Target: probable transcriptional regulatory protein YehT, from bacteria (possibly a single domain): MSMLTALIADDERLMREQLRAALERVWPELEIVAEARDGGQAVELARAYRPDLAFLDITMPVQSGIAAAMELDGLCPVVFVTAYDQYAIQAFEEGAIDYLLKPVEDDRLARTRQRWQQRAPEAAAPTGSPRCGS

Starting nanobody, numbered sequentially along the chain: QVKLEESGGGLVQAGGSLRLSCAASGSVSSIGEIGWFRQAPGKEREFVADINLRKGRIYYADSVKGRFTIYRDNYKNTVYLQMNSLKPEDTAVYYCNAELRYTVDDYWGQGTQVTVSS

The predicted pose of the binder on its target:
Amino acid sequence: MSMLTALIADDERLMREQLRAALERVWPELEIVAEARDGGQAVELARAYRPDLAFLDITMPVQSGIAAAMELDGLCPVVFVTAYDQYAIQAFEEGAIDYLLKPVEDDRLARTRQRWQQRAPEAAAPTGSPRCGS
Amino acid sequence: QVKLEESGGGLVQAGGSLRLSCAASGSVSSIGEIGWFRQAPGKEREFVADINLRKGRIYYADSVKGRFTIYRDNYKNTVYLQMNSLKPEDTAVYYCNAELRYTVDDYWGQGTQVTVSS
């Protein structure tokens, strides 16, 4: 059984802890393997850990979450988690799976899990190649 | 490396006030956040208050909101926790914690005892 993995990036520790707690409740098969405080570190850790997806705050210092997501294009899909709603159209135009407003509610996060499952390769299949365009 | 030294704990009657200090030394420019946590006997360590040094954003646990104030002294690399209207349930060892600016690595102080008598 393969383990799903994720990276979280936010320069506020309570926001990372709140998201971790929500994911444990809603998406327990997703293991957080790395945490970052800025977009540059998020890219570095994503390259090192190769997570299945990344949760990025947009307004991080040094490098924004949108800029980090551009560097992650083709490497891992992105969900934005942020206090600001004005970037939602841009985020989906850049190919993000989802755009979540803080504070993240469990039912809203459950919909993110469903959107991931619609994009991911067949998780229950014991063999076979990932689907094209996932 | 970052070193943290807490002070200001003690014994106080319910309704009283104390001010805790967290003095940071060493690589202080590398600190991104400073917060306070507490641990009562037989309980797990719990969050009390936090200040993000770059954004200035402040958070409090619900149990202390309105009674405790976290703030920074621009001259001393020191973060304070002003604790007013203290209750017996605030009795604990209080720890400060500094999380680094670019990583989630953190440093803990050794703690200071706060005892609130009824």
């Amino acid at each position: 059984m393969s383990m799903l993995t994720a990276l979280i990036a936010d320069d506020e520790r309570l926001m990372r802890e709140q998201l971790r707690a929500a994911l444990e409740r809603v998406w327990p098969e997703l293991e957080i393997v790395a945490e970052a405080r800025d977009g540059g570190q998020a890219v570095e850790l994503a390259r090192a850990y190769r997570p299945d997806l990344a949760f990025l705050d947009i307004t991080m210092p040094v490098q924004s979450g949108i800029a980090a997501a551009m560097e992650l294009d083709g490497l891992c899909p992105v969900v934005f988690v942020t206090a600001y709603d004005q970037y939602a159209i841009q985020a989906f135009e850049e190919g993000a799976i989802d755009y979540l407003l803080k504070p993240v509610e469990d039912d809203r996060l459950a919909r993110t899990r469903q959107r991931w499952q619609q994009r991911a390769p067949e998780a229950a299949a014991p063999t076979g190649s990932p689907r094209c365009g996932s | 490396q970052v070193k943290l030294e807490e002070s200001g704990g003690g014994l106080v009657q319910a309704g009283g006030s104390l001010r805790l200090s967290c003095a940071a030394s060493g690589s202080v420019s590398s600190i991104g956040e400073i917060g306070w946590f507490r641990q009562a006997p037989g309980k797990e360590r719990e969050f009390v208050a936090d200040i993000n040094l770059r954004k200035g954003r402040i958070y409090y646990a619900d149990s202390v909101k309105g009674r405790f104030t976290i703030y920074r002294d621009n001259y001393k690399n020191t973060v304070y926790l002003q604790m007013n209207s203290l209750k017996p349930e605030d009795t604990a060892v209080y720890y400060c914690n500094a999380e680094l600016r670019y990583t989630v690595d953190d440093y803990w102080g050794q703690g200071t005892q706060v005892t609130v008598s009824s």

All structures and outcomes here come from computational prediction, not measurement, and real binding may differ.

## Variant 1: R57H

What happens when R57H puts histidine in the binder's CDR2?

Result: The variant outperforms the starting design in silico and becomes the template for further edits. With Arg57 there is no reliable pose, whereas His57 hydrogen-bonds to and packs against the target's loop residue Glu12. A compact polar ring may fit here better than a long, flexible cation.

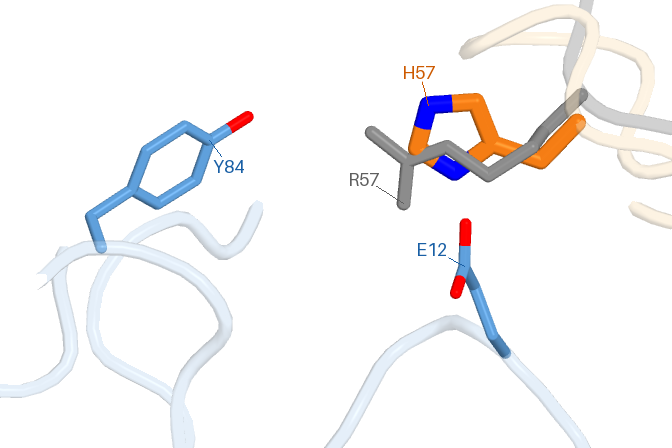
R57H near target Glu12 and Tyr84, with the old side chain gray, the new one orange and target residues blue. These views use one predicted model apiece and draw its polar contacts as dashes; some don't hold up in repeat predictions, and the text doesn't count them.

## Variant 2: E33Y

How does E33Y, in CDR1, affect the prediction?

Result: Predicted affinity decreases sharply. Glu33 forms salt bridges with target Arg13 and Arg37 and hydrogen-bonds to the backbone of Arg13. With tyrosine, no dependable pose emerges, probably because a bulky neutral ring cannot replace an acid between these arginines.

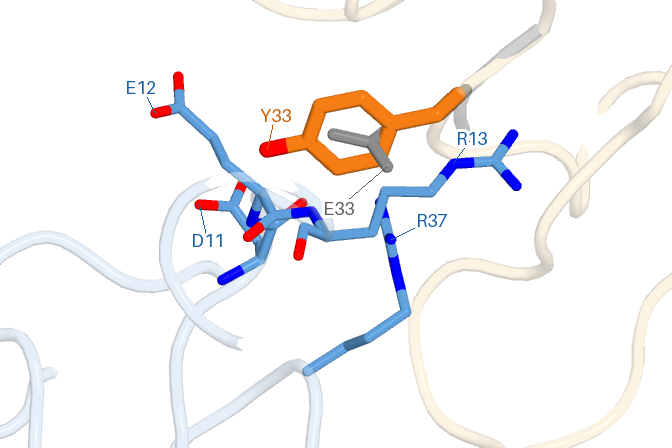
E33Y overlaid on the template's pose, near target Glu12, Arg13 and Arg37.

## Variant 3: E33G and L100E

What follows from pairing E33G in CDR1 with L100E in CDR3?

Result: The pair ranks far worse than the template. Glycine cannot make Glu33's salt bridges, and Glu100 replaces a leucine whose backbone hydrogen-bonds to target Arg37. The pose becomes uncertain. Losing the acid at 33 is a plausible cause, but either edit could contribute.

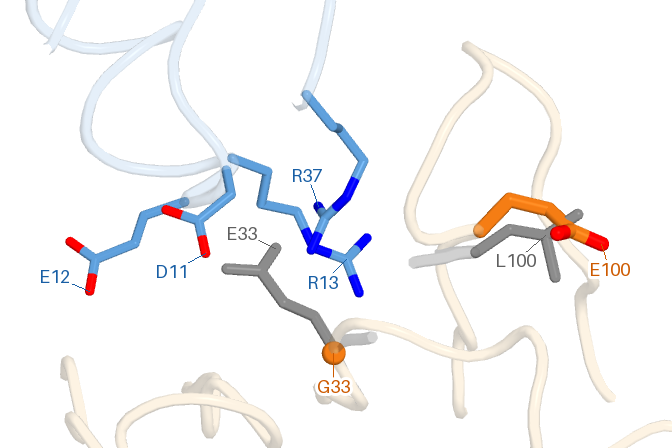
E33G and L100E overlaid on the template's pose, near target Glu12, Arg13 and Arg37.

## Variant 4: R101W and T103M

How does CDR3 respond to R101W with T103M?

Result: This is a poorer predicted binder. In the template, Arg101's backbone hydrogen-bonds to target Arg37, and Thr103 rests against Gln41 in a target helix. The variant has no trustworthy pose, so crowding by the bulky hydrophobic replacements is only a guess.

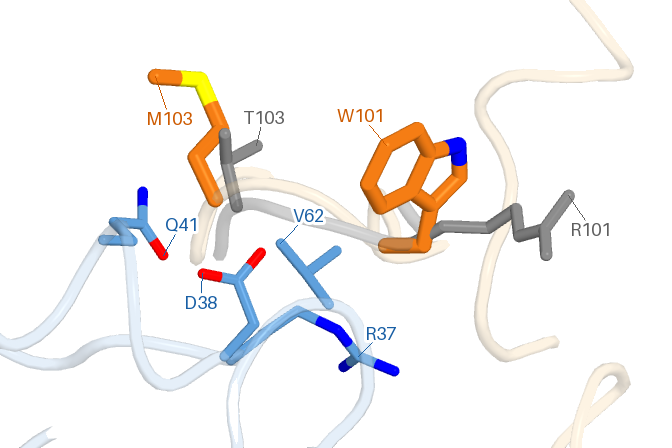
R101W and T103M near target Arg37, Asp38 and Gln41.

## Variant 5: R101S and T103S

What do R101S and T103S do at the same positions?

Result: The variant scores above the template and replaces it. Both serines only graze the target, but binder Tyr102 gains a backbone hydrogen bond to target Gln41. Meanwhile, Tyr102 loses its packing on target Val62, and binder Glu33 its salt bridge to Arg13. Smaller side chains may let CDR3 settle differently, though these mixed contacts do not clearly explain the gain.

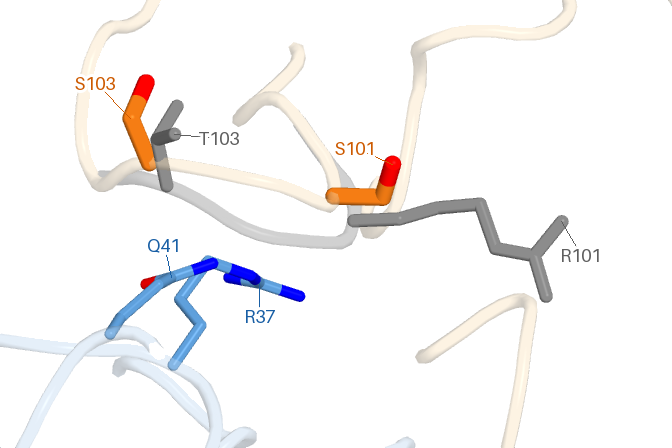
R101S and T103S near target Arg37 and Gln41.

## Variant 6: D50E and Y102R

What is the effect of D50E in CDR2 with Y102R in CDR3?

Result: Predicted affinity is essentially unchanged, so the template stays. Glu50 keeps Asp50's salt bridge to target Arg13 and adds packing. Arg102 trades the backbone bond to target Gln41 for a salt bridge with Asp38 and contact with Val62. Binder Glu99 and Asp106 also pair with Arg13, while Asn97 loses its bond there. Extra ion pairs need not improve a prediction.

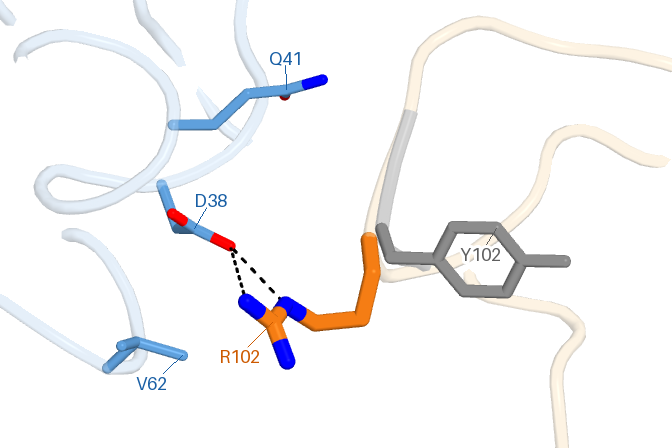
Y102R near target Asp38, Gln41 and Val62.

## Variant 7: D50V and R54F

How do the CDR2 edits D50V and R54F fare together?

Result: The variant ranks better and becomes the template. Val50 gives up the salt bridge to target Arg13 and makes no lasting contact. Where Arg54 packs only on target Pro61, Phe54 covers Thr59, Met60 and Pro61, and neighboring binder Lys55 gains a salt bridge to target Asp10. An aromatic ring plausibly suits this largely nonpolar loop, although the two edits are not separated.

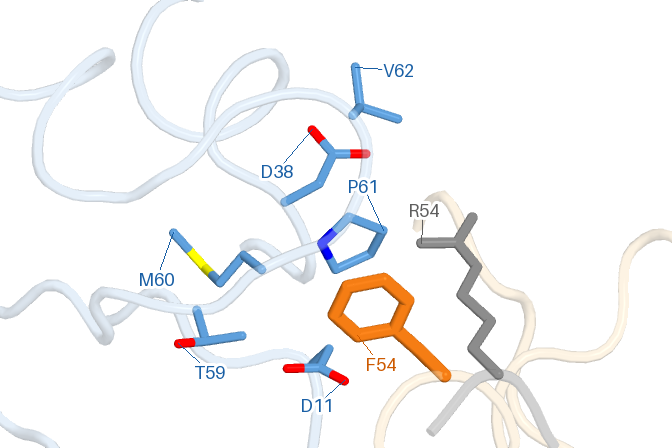
R54F near target Thr59, Met60 and Pro61.

## Variant 8: E99A and Y102Q

What happens with E99A and Y102Q in CDR3?

Result: The variant underperforms the template in silico. Ala99 cannot reproduce Glu99's salt bridges to target Arg16 and Arg37. Gln102 bonds through its backbone to target Asp38 instead of Gln41, and binder Val104 loses its packing. Other CDR3 residues pick up bonds to Arg37, apparently without making up the difference.

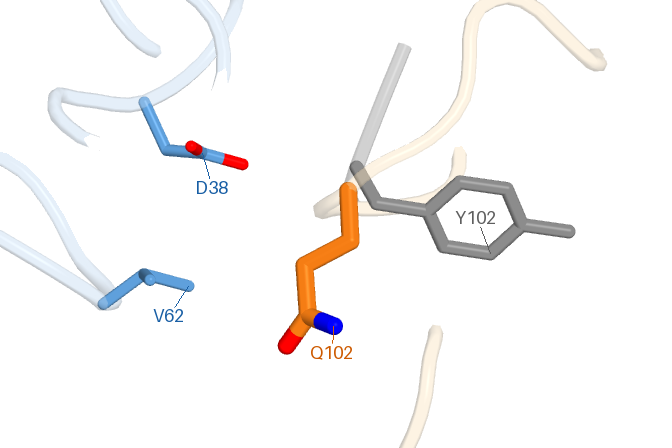
Y102Q near target Asp38 and Val62.

## Variant 9: S101R

What does S101R, restoring the original CDR3 arginine, do on its own?

Result: Predicted affinity decreases. In this template, Ser101 makes a backbone hydrogen bond to target Arg37, and Arg101 makes the same one, so the contacts leave the drop unexplained. A long, positive side chain may be unwelcome near the target's arginine.

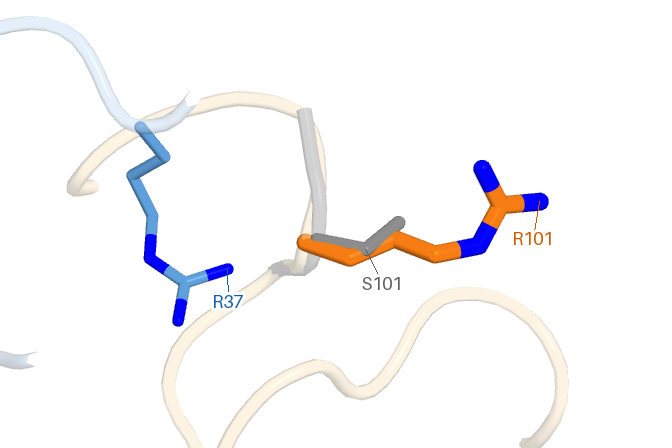
S101R beside target Arg37.

## Variant 10: F54R and H57K

How does CDR2 respond to F54R with H57K?

Result: The variant scores far below the template. Arg54 forms salt bridges with target Asp11 and Asp38, but loses Phe54's packing on Thr59 and Met60 and approaches the like-charged Arg37. Lys57 scarcely reaches target Glu12, losing His57's hydrogen bond. Binder Lys55 also loses its salt bridges to target Asp10 and Asp11. Fit seems to matter more here than added positive charge.

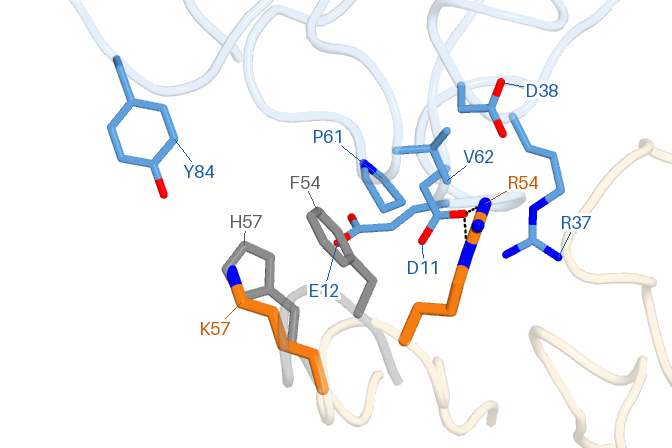
F54R and H57K near target Asp11, Glu12, Arg37, Asp38 and Pro61.

## Variant 11: G32A and Y102F

What comes of G32A in CDR1 with Y102F in CDR3?

Result: The variant ranks worse. Ala32, like glycine, merely brushes target Arg37, and Phe102 keeps the backbone bond to Gln41. Binder Glu99 and Val104 stop packing on Arg37, which may matter, but the contacts do not show which edit is responsible.

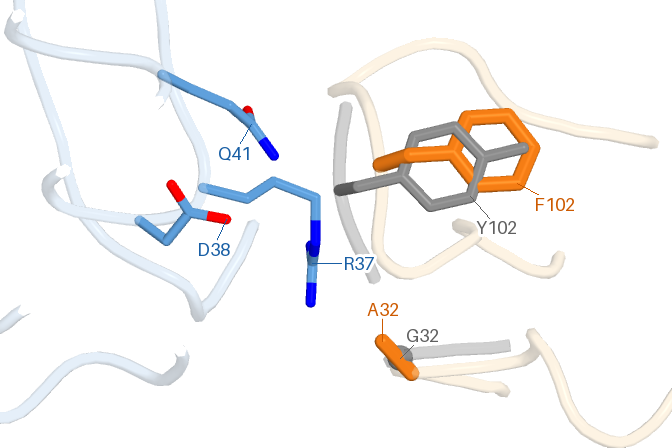
G32A and Y102F near target Arg37, Asp38 and Gln41.

## Variant 12: N52D

How does N52D, exchanging an amide for an acid in CDR2, change the prediction?

Result: This is a much poorer predicted binder. Asn52 hydrogen-bonds to the side chain and backbone of target Asp11. Asp52 still packs on target Glu12, but loses those bonds and puts negative charge beside both acids. Since the shape hardly changes, repulsion and the loss of a hydrogen-bond donor are the likely causes.

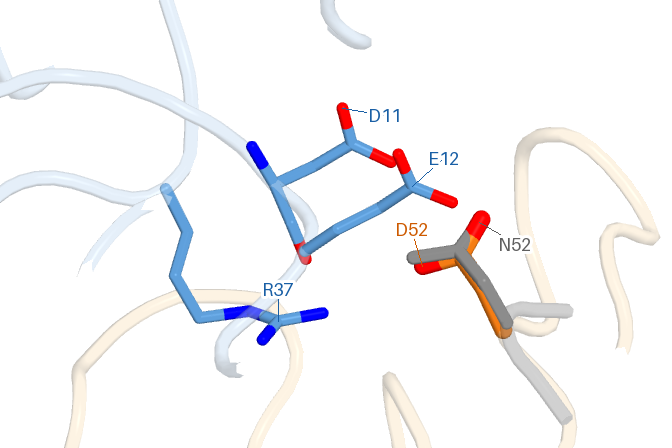
N52D near target Asp11, Glu12 and Arg37.

## Variant 13: E33T and Y59R

What happens when E33T in CDR1 accompanies Y59R in CDR2?

Result: Predicted affinity decreases steeply. In the template, Glu33 hydrogen-bonds to the backbone of target Arg13, though it sits near the like-charged Glu12. Tyr59 hydrogen-bonds to Glu12 and packs on the target's helical Leu14 and Met15. The variant yields no reliable pose, and disrupting either set of contacts could account for that.

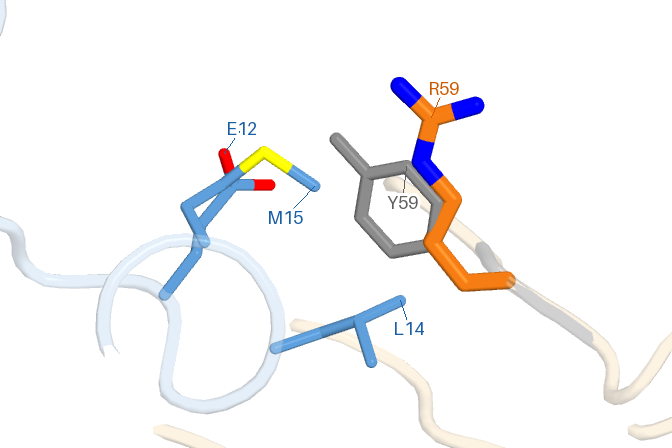
Y59R overlaid on the template's pose, near target Glu12, Leu14 and Met15.

## Variant 14: N52T

What does N52T do in CDR2?

Result: The variant outperforms the template in silico and takes its place. Thr52 exchanges Asn52's hydrogen bonds to target Asp11 for one to Glu12, keeping the packing there. Binder Glu33 regains salt bridges to target Arg13 and Arg37, and Phe54 adds packing on Asp11. Unlike aspartate, threonine offers a neutral donor, which likely suits this acidic loop, and its compact shape may help neighbors settle.

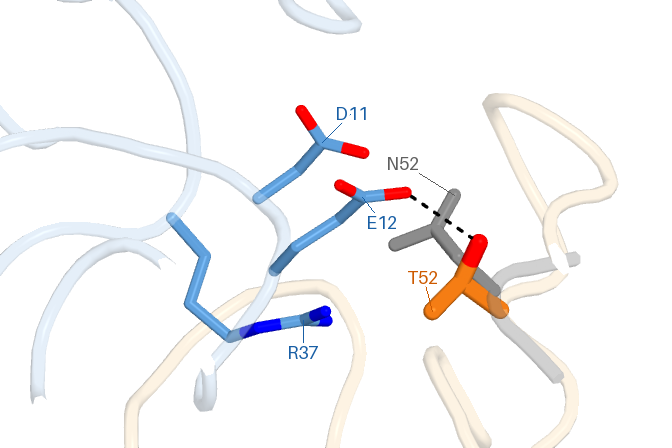
N52T near target Asp11, Glu12 and Arg37.

## Variant 15: S103T

What is the effect of S103T, returning threonine to CDR3?

Result: The variant ranks about level with the template, which is retained. Ser103 lightly touches target Arg37 and Gln41, and Thr103 only Arg37. Binder Phe47 loses contact with target Leu14 at no evident cost. Position 103 seems peripheral, suggesting that variant 5 owes more to R101S.

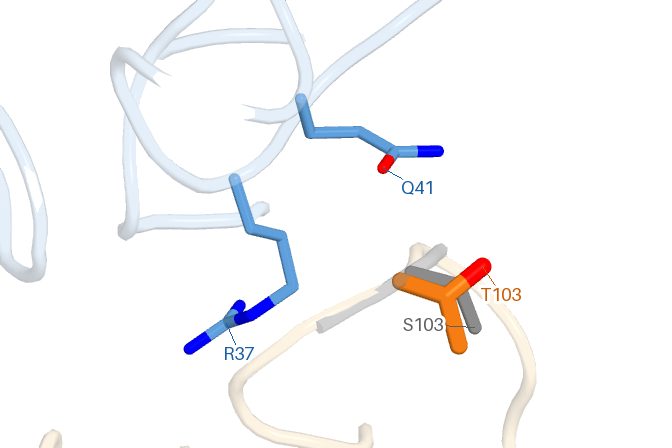
S103T near target Arg37 and Gln41.

## Variant 16: V104R

How does V104R fare in CDR3?

Result: It scores below the template. Val104 packs on Glu35 in a target strand, whereas Arg104 skims Glu35, Arg37, Gln41, Leu45 and Tyr49 without forming a salt bridge. Binder Asp105 and Asp106 gain bonds to Arg37, but Glu33 loses its salt bridge there, and Phe47 and Phe54 lose some packing. The long side chain probably unsettles the fit.

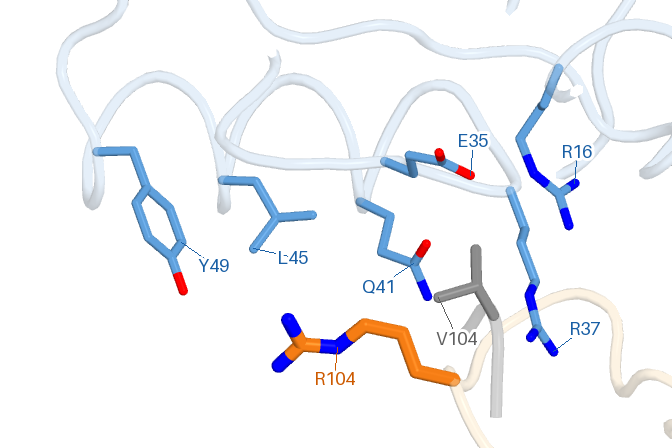
V104R near target Glu35, Arg37, Gln41, Leu45 and Tyr49.

## What the predictions favor

The best design is variant 14, carrying D50V, N52T, R54F, R57H, R101S and T103S. It ranks far better than the start and has a confidently predicted interface.

Final sequence: QVKLEESGGGLVQAGGSLRLSCAASGSVSSIGEIGWFRQAPGKEREFVAVITLFKGHIYYADSVKGRFTIYRDNYKNTVYLQMNSLKPEDTAVYYCNAELSYSVDDYWGQGTQVTVSS

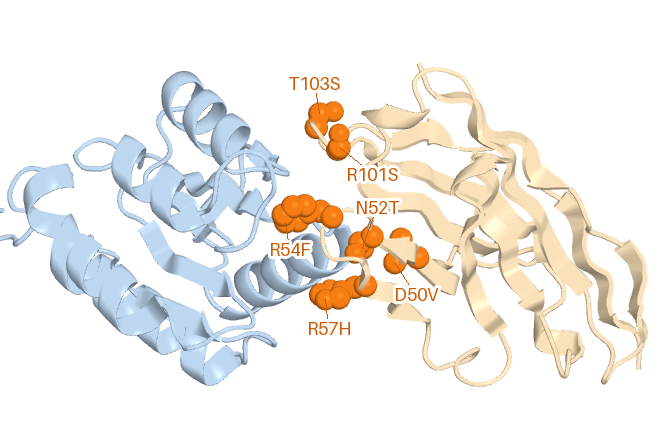
The final complex, with the target pale blue, the binder pale orange and side chains that differ from the start as orange spheres.

Around the target's acidic Asp10, Asp11 and Glu12, the predictions favor well-placed hydrogen-bond donors. Binder Thr52, His57 and Tyr59 all bond to Glu12, while Lys55 pairs with Asp10, Asp11 and Asp57. Aromatic rings cover the nonpolar surfaces nearby, with binder Phe54 on target Thr59, Met60 and Pro61, Tyr59 on Leu14 and Met15, and framework Phe47 on Leu14.

The target's Arg13, Arg16 and Arg37 call for acids, supplied by binder Glu33, Glu99 and Asp106. CDR3 adds backbone bonds from Leu100 and Tyr102 to target Arg37 and Gln41. It does best in silico with serine at 101, serine or threonine at 103, and valine at 104. Some of these preferences rest only on paired edits or modelled contacts.

The predictions argue against replacing binder Glu33, placing an acid at 52, or putting arginine at 57, 101 or 104, and against adding salt bridges at the expense of close packing.